An exposed sheet offers a binder a mixed surface, with hydrophobic side chains lying among polar and charged groups that must give up water to be covered. This site, on a peptide chain release factor-like protein, combines such strands with neighbouring helical arginines. The binder is a nanobody. All structures and shifts in binding described here are computed, and none has been checked by experiment.

Target sequence: MHPAALDDDSLLEDCDETRTRRGGPGGQHRNKVETAVVLLHRPTGIAAEASERRSQAENRAVAVERLRLRLALEHREPVGEKPTALWRSRVRDGRLAIAIRHRDYPTLIAEAFDQLQAAGFRTASAAAALGVTTSQLIGLFRRSGPAWTAVNNARATAGLRRWA

Starting nanobody: QVQLVESGGGLVQAGASLRLSCAASGSTSFFRGATVGWYRQAPGKQRELVAAINSDGDTTNYADSVKGRFTISRDRAKNMVYLQMNSLKPEDTAVYYCNFELPLFDGSFQSWGQGTQVTVSS

Predicted starting complex, target first:
Amino acid sequence: MHPAALDDDSLLEDCDETRTRRGGPGGQHRNKVETAVVLLHRPTGIAAEASERRSQAENRAVAVERLRLRLALEHREPVGEKPTALWRSRVRDGRLAIAIRHRDYPTLIAEAFDQLQAAGFRTASAAAALGVTTSQLIGLFRRSGPAWTAVNNARATAGLRRWA
Amino acid sequence: QVQLVESGGGLVQAGASLRLSCAASGSTSFFRGATVGWYRQAPGKQRELVAAINSDGDTTNYADSVKGRFTISRDRAKNMVYLQMNSLKPEDTAVYYCNFELPLFDGSFQSWGQGTQVTVSS
């Protein structure tokens, strides 16, 4: 299972957390109490931070959300023979339905990205394996700037044209 | 919080060796997961990278001015990073700082030590 697919509690069991003040060492940045949260996902070394909320609890929730997206974009897992139950639940009549802010968006990105890697980043092959159109698959990544950048960088590394 | 303390500096003659140590305390998993670098700053000059080592310890890089003379290494279990400085020259005189850097979505999570003075006399 891709780590981006774990629930919050399970994901956090593999993370270390620390608190910090924004602004760096020896700095004059004293506008914030130590409410900023940094999470480190130990198995992958991927980290995320949040500091814009008023409480540590709120910042932790934002940091978890950011960590999921980074994991989805930067960590690859092998694909299974069939799309996951979550993926299939979001496909109706060949169409994929999810909002960018939905909790499951990073999990769907992780699955789509893994399938793209397995297909050598050839869009048609990955879309067929996922049961969606190429337009739907591209649209999933277009919804997020970081996701769009990551997939196009991976395509370029594979010698393919960036999506337009 | 991660705290870094440098040690091992001093006054030596040209041609001598020194070994600098950087010790991490606090939330040390963030140190173990990060790229660690040695930087130096001579009077009136900007801080410059001397050497860096990745979290696994298998990738290093060095400033051209120290290649072949300096070696960076780390002991992950002890949360230590070292800089072995051989064949020291007067131009190596500077305050040496340890830093870790852990990439974030926007920017990085960093911490710096207070520095240790290295003075190389001719």

Numbering runs sequentially along each chain, rather than by an antibody scheme. Every change is to the binder, and each variant is made from and compared with the baseline, the best design so far.

## Variant 1

How do F30P and L104A rate as changes to binding?

Result: Very harmful, the prediction suggests, with no reliable placement on the target. In the baseline, binder F30 in CDR1 lies across target D16, E17, T18, V38, L39 and L40, while binder L104 in CDR3 covers target A47, A48 and E49. Both replacements probably sacrifice packing.

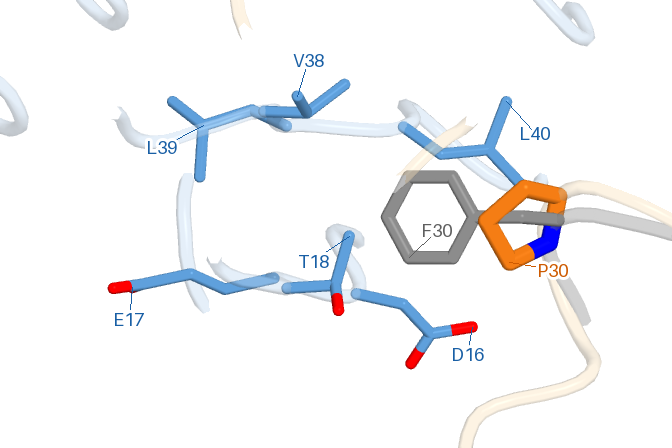
F30P overlaid on the earlier pose near target D16 to T18 and V38 to L40, with the old side chain gray, the new orange and target residues blue. The close-ups each come from a single predicted structure, whose polar contacts are dashed; a bond that most other predictions lack is treated as absent in the text.

## Variant 2

After G33Q and S55R, does the binder attach better?

Result: Yes, it is predicted to attach better, and both changes enter the baseline. Neither position had a steady contact before. Binder Q33 now meets target L40 and G45 and hydrogen-bonds to the backbone of target R42, while binder R55 grazes target T44. The wider footprint may explain the gain.

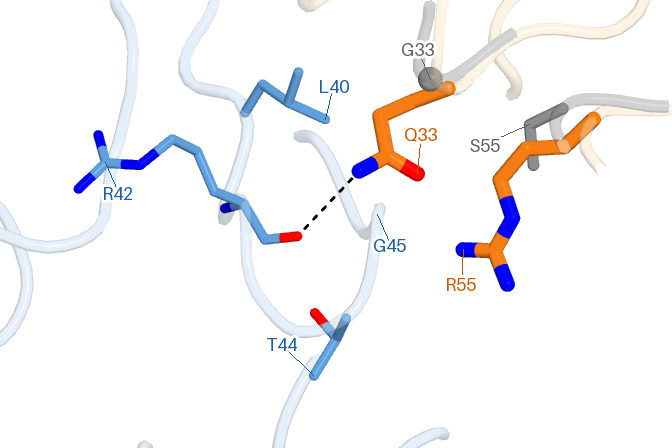
G33Q and S55R beside target L40, R42, T44 and G45.

## Variant 3

Are F105D and F109D together affinity-enhancing, affinity-reducing or affinity-neutral?

Result: Strongly affinity-reducing, as modelled, and no dependable complex emerges. In the baseline, binder F105 rests against target L69, R70, L73 and P146, and binder F109 against target T18, T20 and V38. Short, charged aspartates are probably costly to bury there.

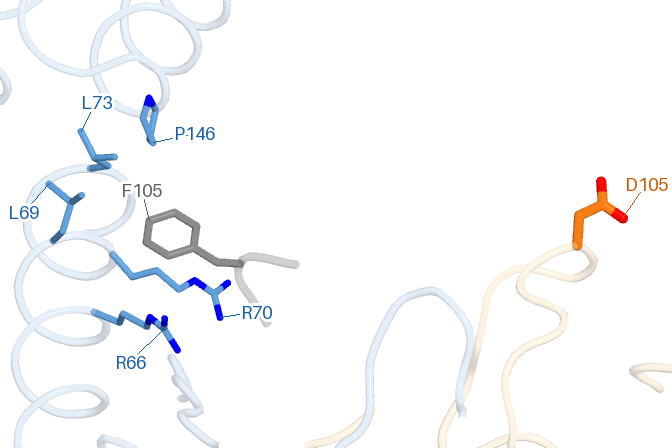
F105D overlaid on the earlier pose, with target R66, L69, R70, L73 and P146.

## Variant 4

Do F30Y and F105P reduce affinity?

Result: Yes, predicted affinity falls sharply, and the binder's position becomes uncertain. Tyrosine adds a hydroxyl to the ring lying on the target strands, while proline removes the ring beside target R70 and constrains CDR3. Either could be responsible.

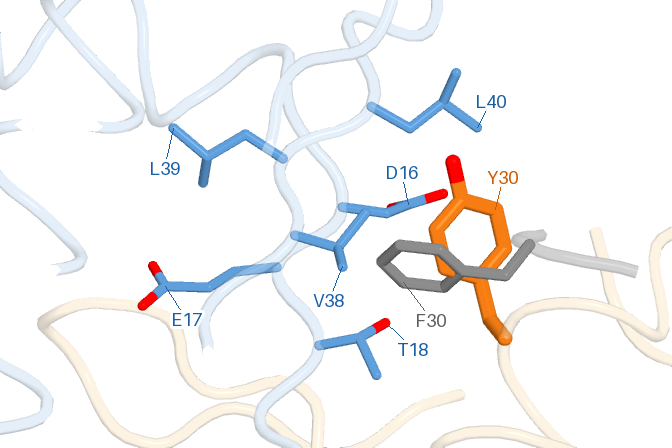
F30Y with target D16 to T18 and V38 to L40.

## Variant 5

How do T59S and F105Q rate as changes to binding?

Result: Beneficial, by prediction, and both are carried forward. Binder Q105 gives up the ring's contacts with target L69, L73 and P146, but lies against target R66 and R70 and hydrogen-bonds to the backbone of target E49. Binder position 59 has no steady contact either way, so glutamine is the likelier contributor, though it is not tested alone.

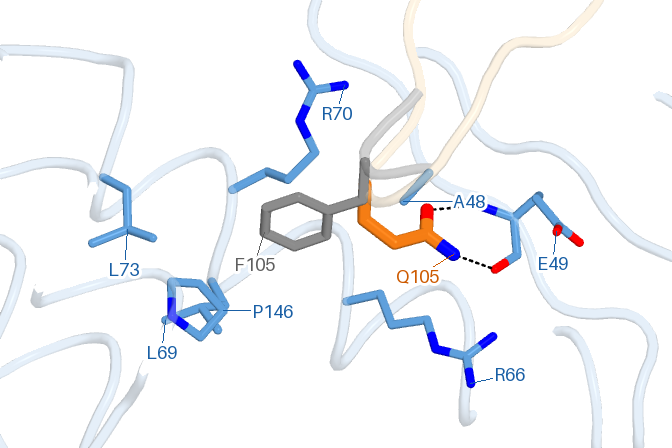
F105Q among target E49, R66, L69, R70, L73 and P146.

## Variant 6

With S27Y and L102I, does the binder attach better?

Result: No, it is expected to attach less well. Binder Y27 makes fuller contact with target T18 than serine does, but binder I102 only brushes target A47, where leucine sits snugly. Branching nearer the backbone may spoil that fit.

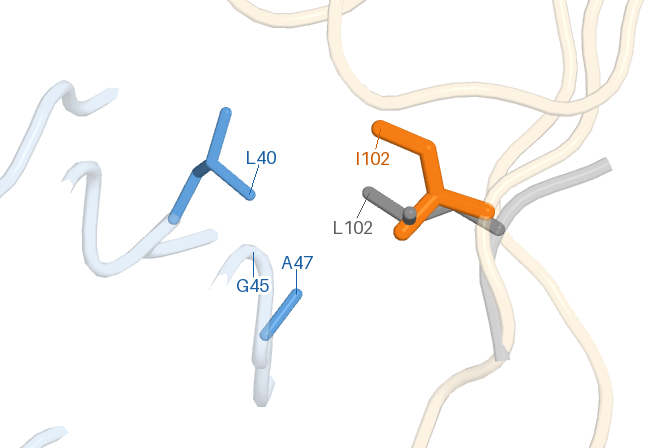
L102I near target L40, G45 and A47.

## Variant 7

Do P103D and L104Y count as affinity-enhancing, affinity-reducing or affinity-neutral?

Result: Strongly affinity-reducing in the prediction, with no trustworthy bound arrangement. In the baseline, the backbone of binder P103 hydrogen-bonds to target R70, and binder L104 lies along target A47 to E49. Losing proline may loosen the loop, and tyrosine may be too bulky.

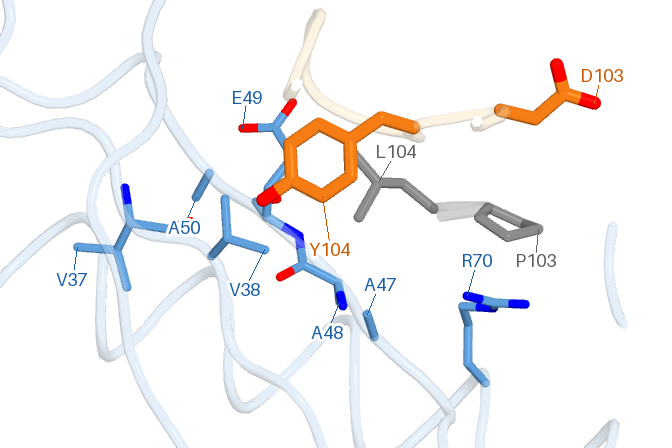
P103D and L104Y overlaid on the earlier pose, with target V38, A47 to A50 and R70.

## Variant 8

Do Q105L and F109Y lower affinity?

Result: Yes, computed affinity decreases. Binder L105 loses the hydrogen bond to target E49 and scarcely reaches target R70. Binder Y109 keeps target T18 but loses T20 and V38, and binder W112 parts from target P25. Either change could account for the decline.

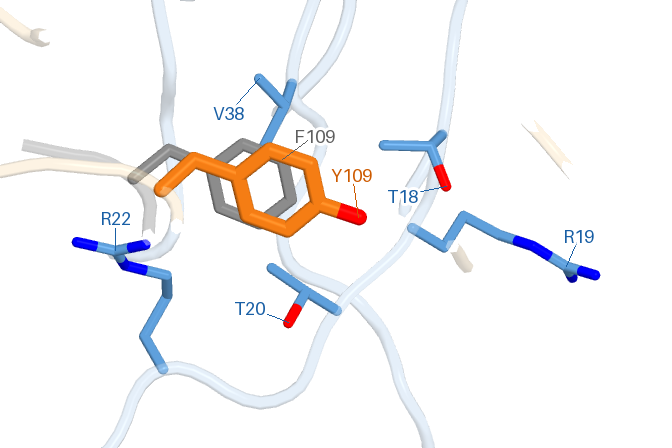
F109Y beside target T18, R19, T20, R22 and V38.

## Variant 9

How should L102D and F109H be rated for binding?

Result: Very harmful, as computed, leaving no well-defined complex. Aspartate puts a charge where binder L102 meets target A47, and histidine offers a smaller, more polar ring to target T18, T20 and V38. Both plausibly weaken hydrophobic contact.

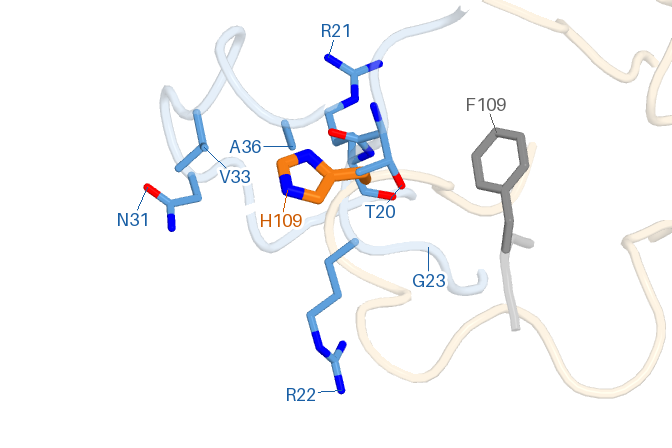
F109H overlaid on the earlier pose, with target T20 to G23, N31, V33 and A36.

## Variant 10

Does the binder attach better after S29L and Q105L?

Result: No, its predicted attachment is much weaker. Binder L29 trades a hydrogen bond to target D16 for contact with target L40 and R42. Binder L105 meets target R70 and P146 but drops the bond to target E49. Binder Q33 also loses its bond to target R42, and binder L102 its contact with target A47. The new packing apparently cannot repay these losses.

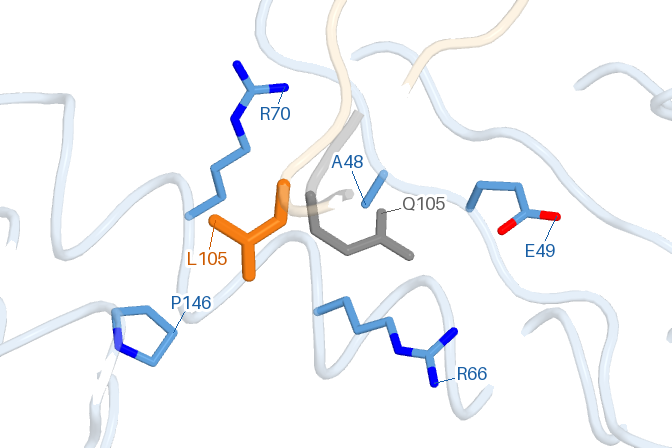
Q105L with target A48, E49, R66, R70 and P146.

## Variant 11

Is the pairing of F30Y and F109W affinity-enhancing, affinity-reducing or affinity-neutral?

Result: Strongly affinity-reducing, by prediction, without a convincing docked structure. Both binder phenylalanines touch target T18 and V38 in the baseline, so enlarging them may crowd a shared surface.

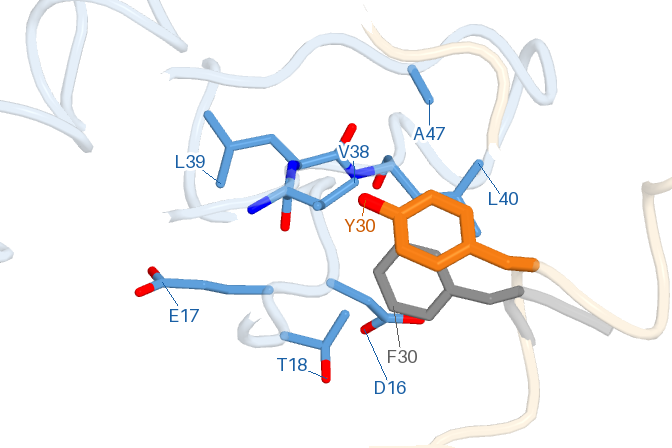
F30Y overlaid on the earlier pose, with target D16 to T18, V38 to L40 and A47.

## Variant 12

Do R55S and L102M reduce affinity?

Result: No, predicted affinity seems steady, and the baseline stays. Binder S55 gives up arginine's faint contacts, while binder M102 keeps target A47 and adds L40. Elsewhere, binder S27 gains a hydrogen bond to target T18, but binder Q33 and W112 lose target G45 and P25, respectively. Gains and losses may cancel.

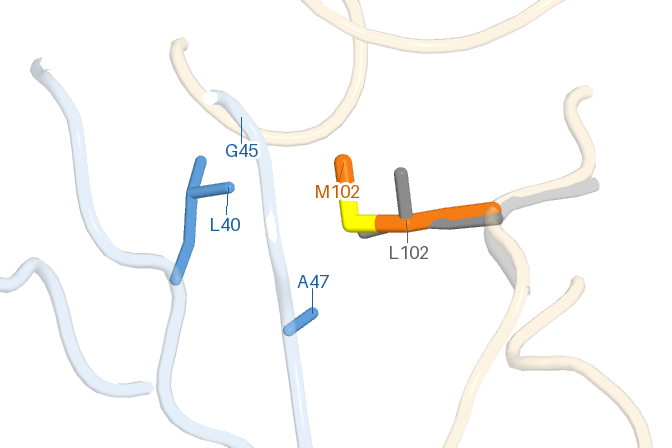
L102M near target L40, G45 and A47.

## Variant 13

How do F30V and R55Y rate as changes to binding?

Result: Very harmful, as modelled, with the binding position unresolved. Valine probably cannot span the target's two strands as binder F30 does. Binder R55 only skims target T44 and G45, although tyrosine there could also interfere.

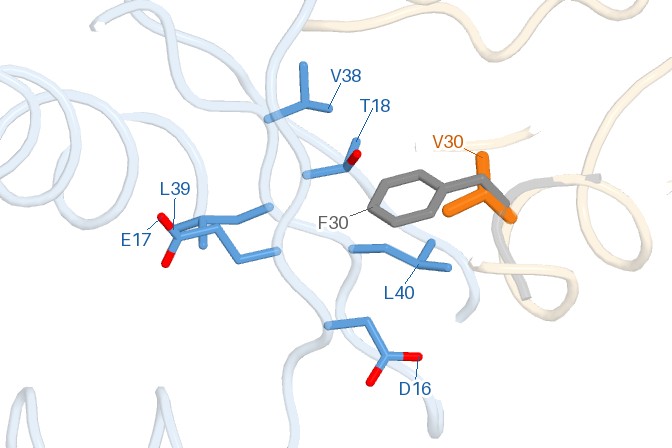
F30V overlaid on the earlier pose, with target D16 to T18 and V38 to L40.

## Variant 14

After S27D and L104V, does the binder attach better?

Result: Yes, it is predicted to attach better, and both changes join the baseline. Binder D27 turns a glancing contact with target T18 into packing and a hydrogen bond. Binder V104 still covers target A47 to E49 with a smaller side chain. Binder Q1 gains packing against target E34, while binder Q33 loses target R42 and G45. The new bond may help, but neither change is isolated.

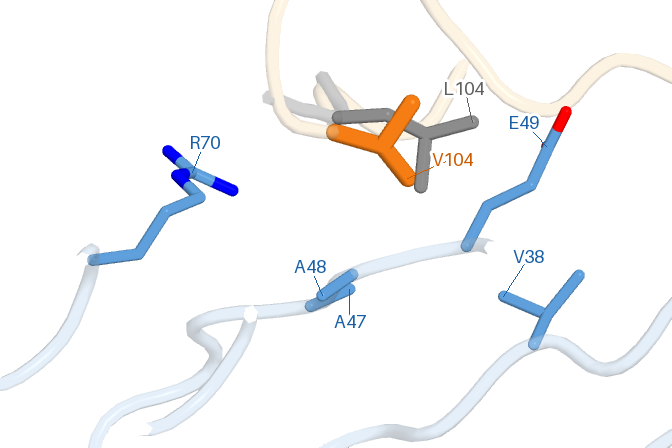
L104V beside target V38, A47, A48, E49 and R70.

## Variant 15

Are F30L and L102F together affinity-enhancing, affinity-reducing or affinity-neutral?

Result: Strongly affinity-reducing, as computed, and the binder cannot be placed reliably. A flat ring leaves the target strands, and another replaces the leucine beside target A47. Both positions remain hydrophobic, which suggests that shape matters too.

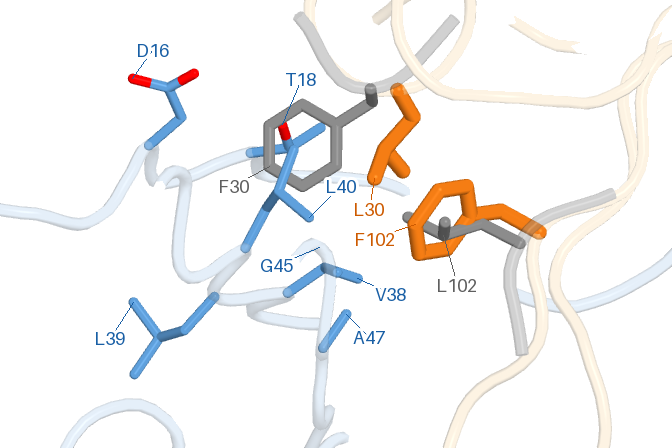
F30L and L102F with target D16, T18, V38 to L40, G45 and A47.

## Variant 16

Do V104L and Q105D lower affinity?

Result: Yes, predicted affinity drops steeply. Binder L104 touches the same target residues as valine. Binder D105 keeps target R70 but loses R66 and the bond to the E49 backbone. Despite its complementary charge, aspartate may suit this spot poorly because it is shorter and lacks glutamine's hydrogen-bond donor.

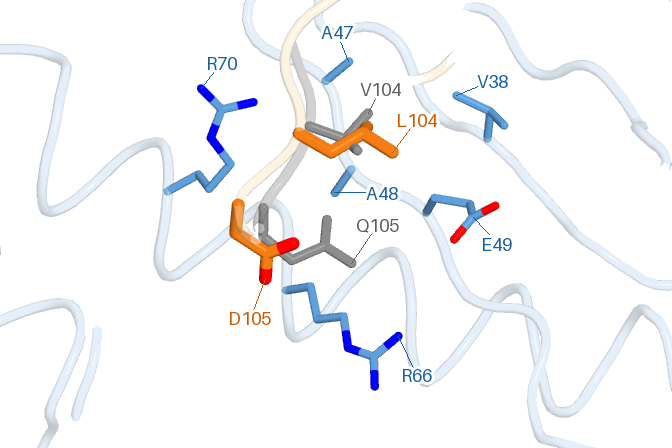
V104L and Q105D with target V38, A47 to E49, R66 and R70.

## What this target wants

The best design is variant 14, which carries S27D, G33Q, S55R, T59S, L104V and F105Q. It is predicted to bind far better than the start, with a confidently modelled interface.

Final sequence: QVQLVESGGGLVQAGASLRLSCAASGDTSFFRQATVGWYRQAPGKQRELVAAINRDGDSTNYADSVKGRFTISRDRAKNMVYLQMNSLKPEDTAVYYCNFELPVQDGSFQSWGQGTQVTVSS

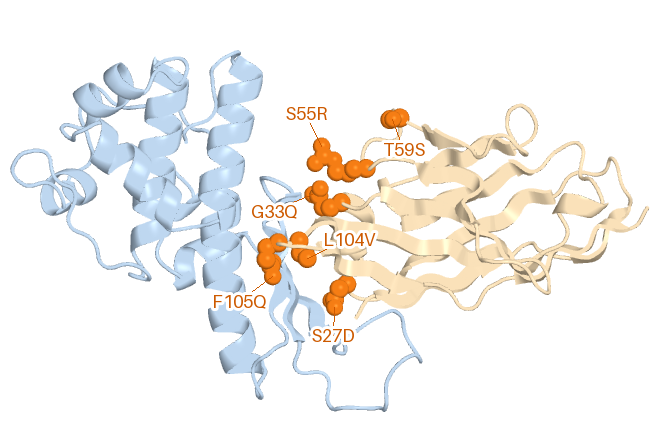
The final complex, with the target pale blue, the binder pale orange and side chains that differ from the start as orange spheres.

The predictions favor a hydrophobic core on the target strands, with phenylalanines at binder positions 30 and 109 over target T18 and V38. Near target A47, they favor leucine or perhaps methionine at binder 102 and a compact aliphatic side chain such as valine at 104. Between these, binder P103 offers its backbone to target R70.

Around that core, they favor polar partners: binder D27 for target T18, binder S29 for target D16, and binder Q105 for the backbone of target E49. Binder Q1 and Q33 extend the contact to target E34 and L40, respectively.

The predictions disfavor variants that resize either phenylalanine, put aspartate into the CDR3 contacts, place aromatic rings at binder 102 or 104, or exchange the hydrogen-bonding side chains at 29 and 105 for leucine. Because every variant pairs two changes, these preferences for single positions remain inferences.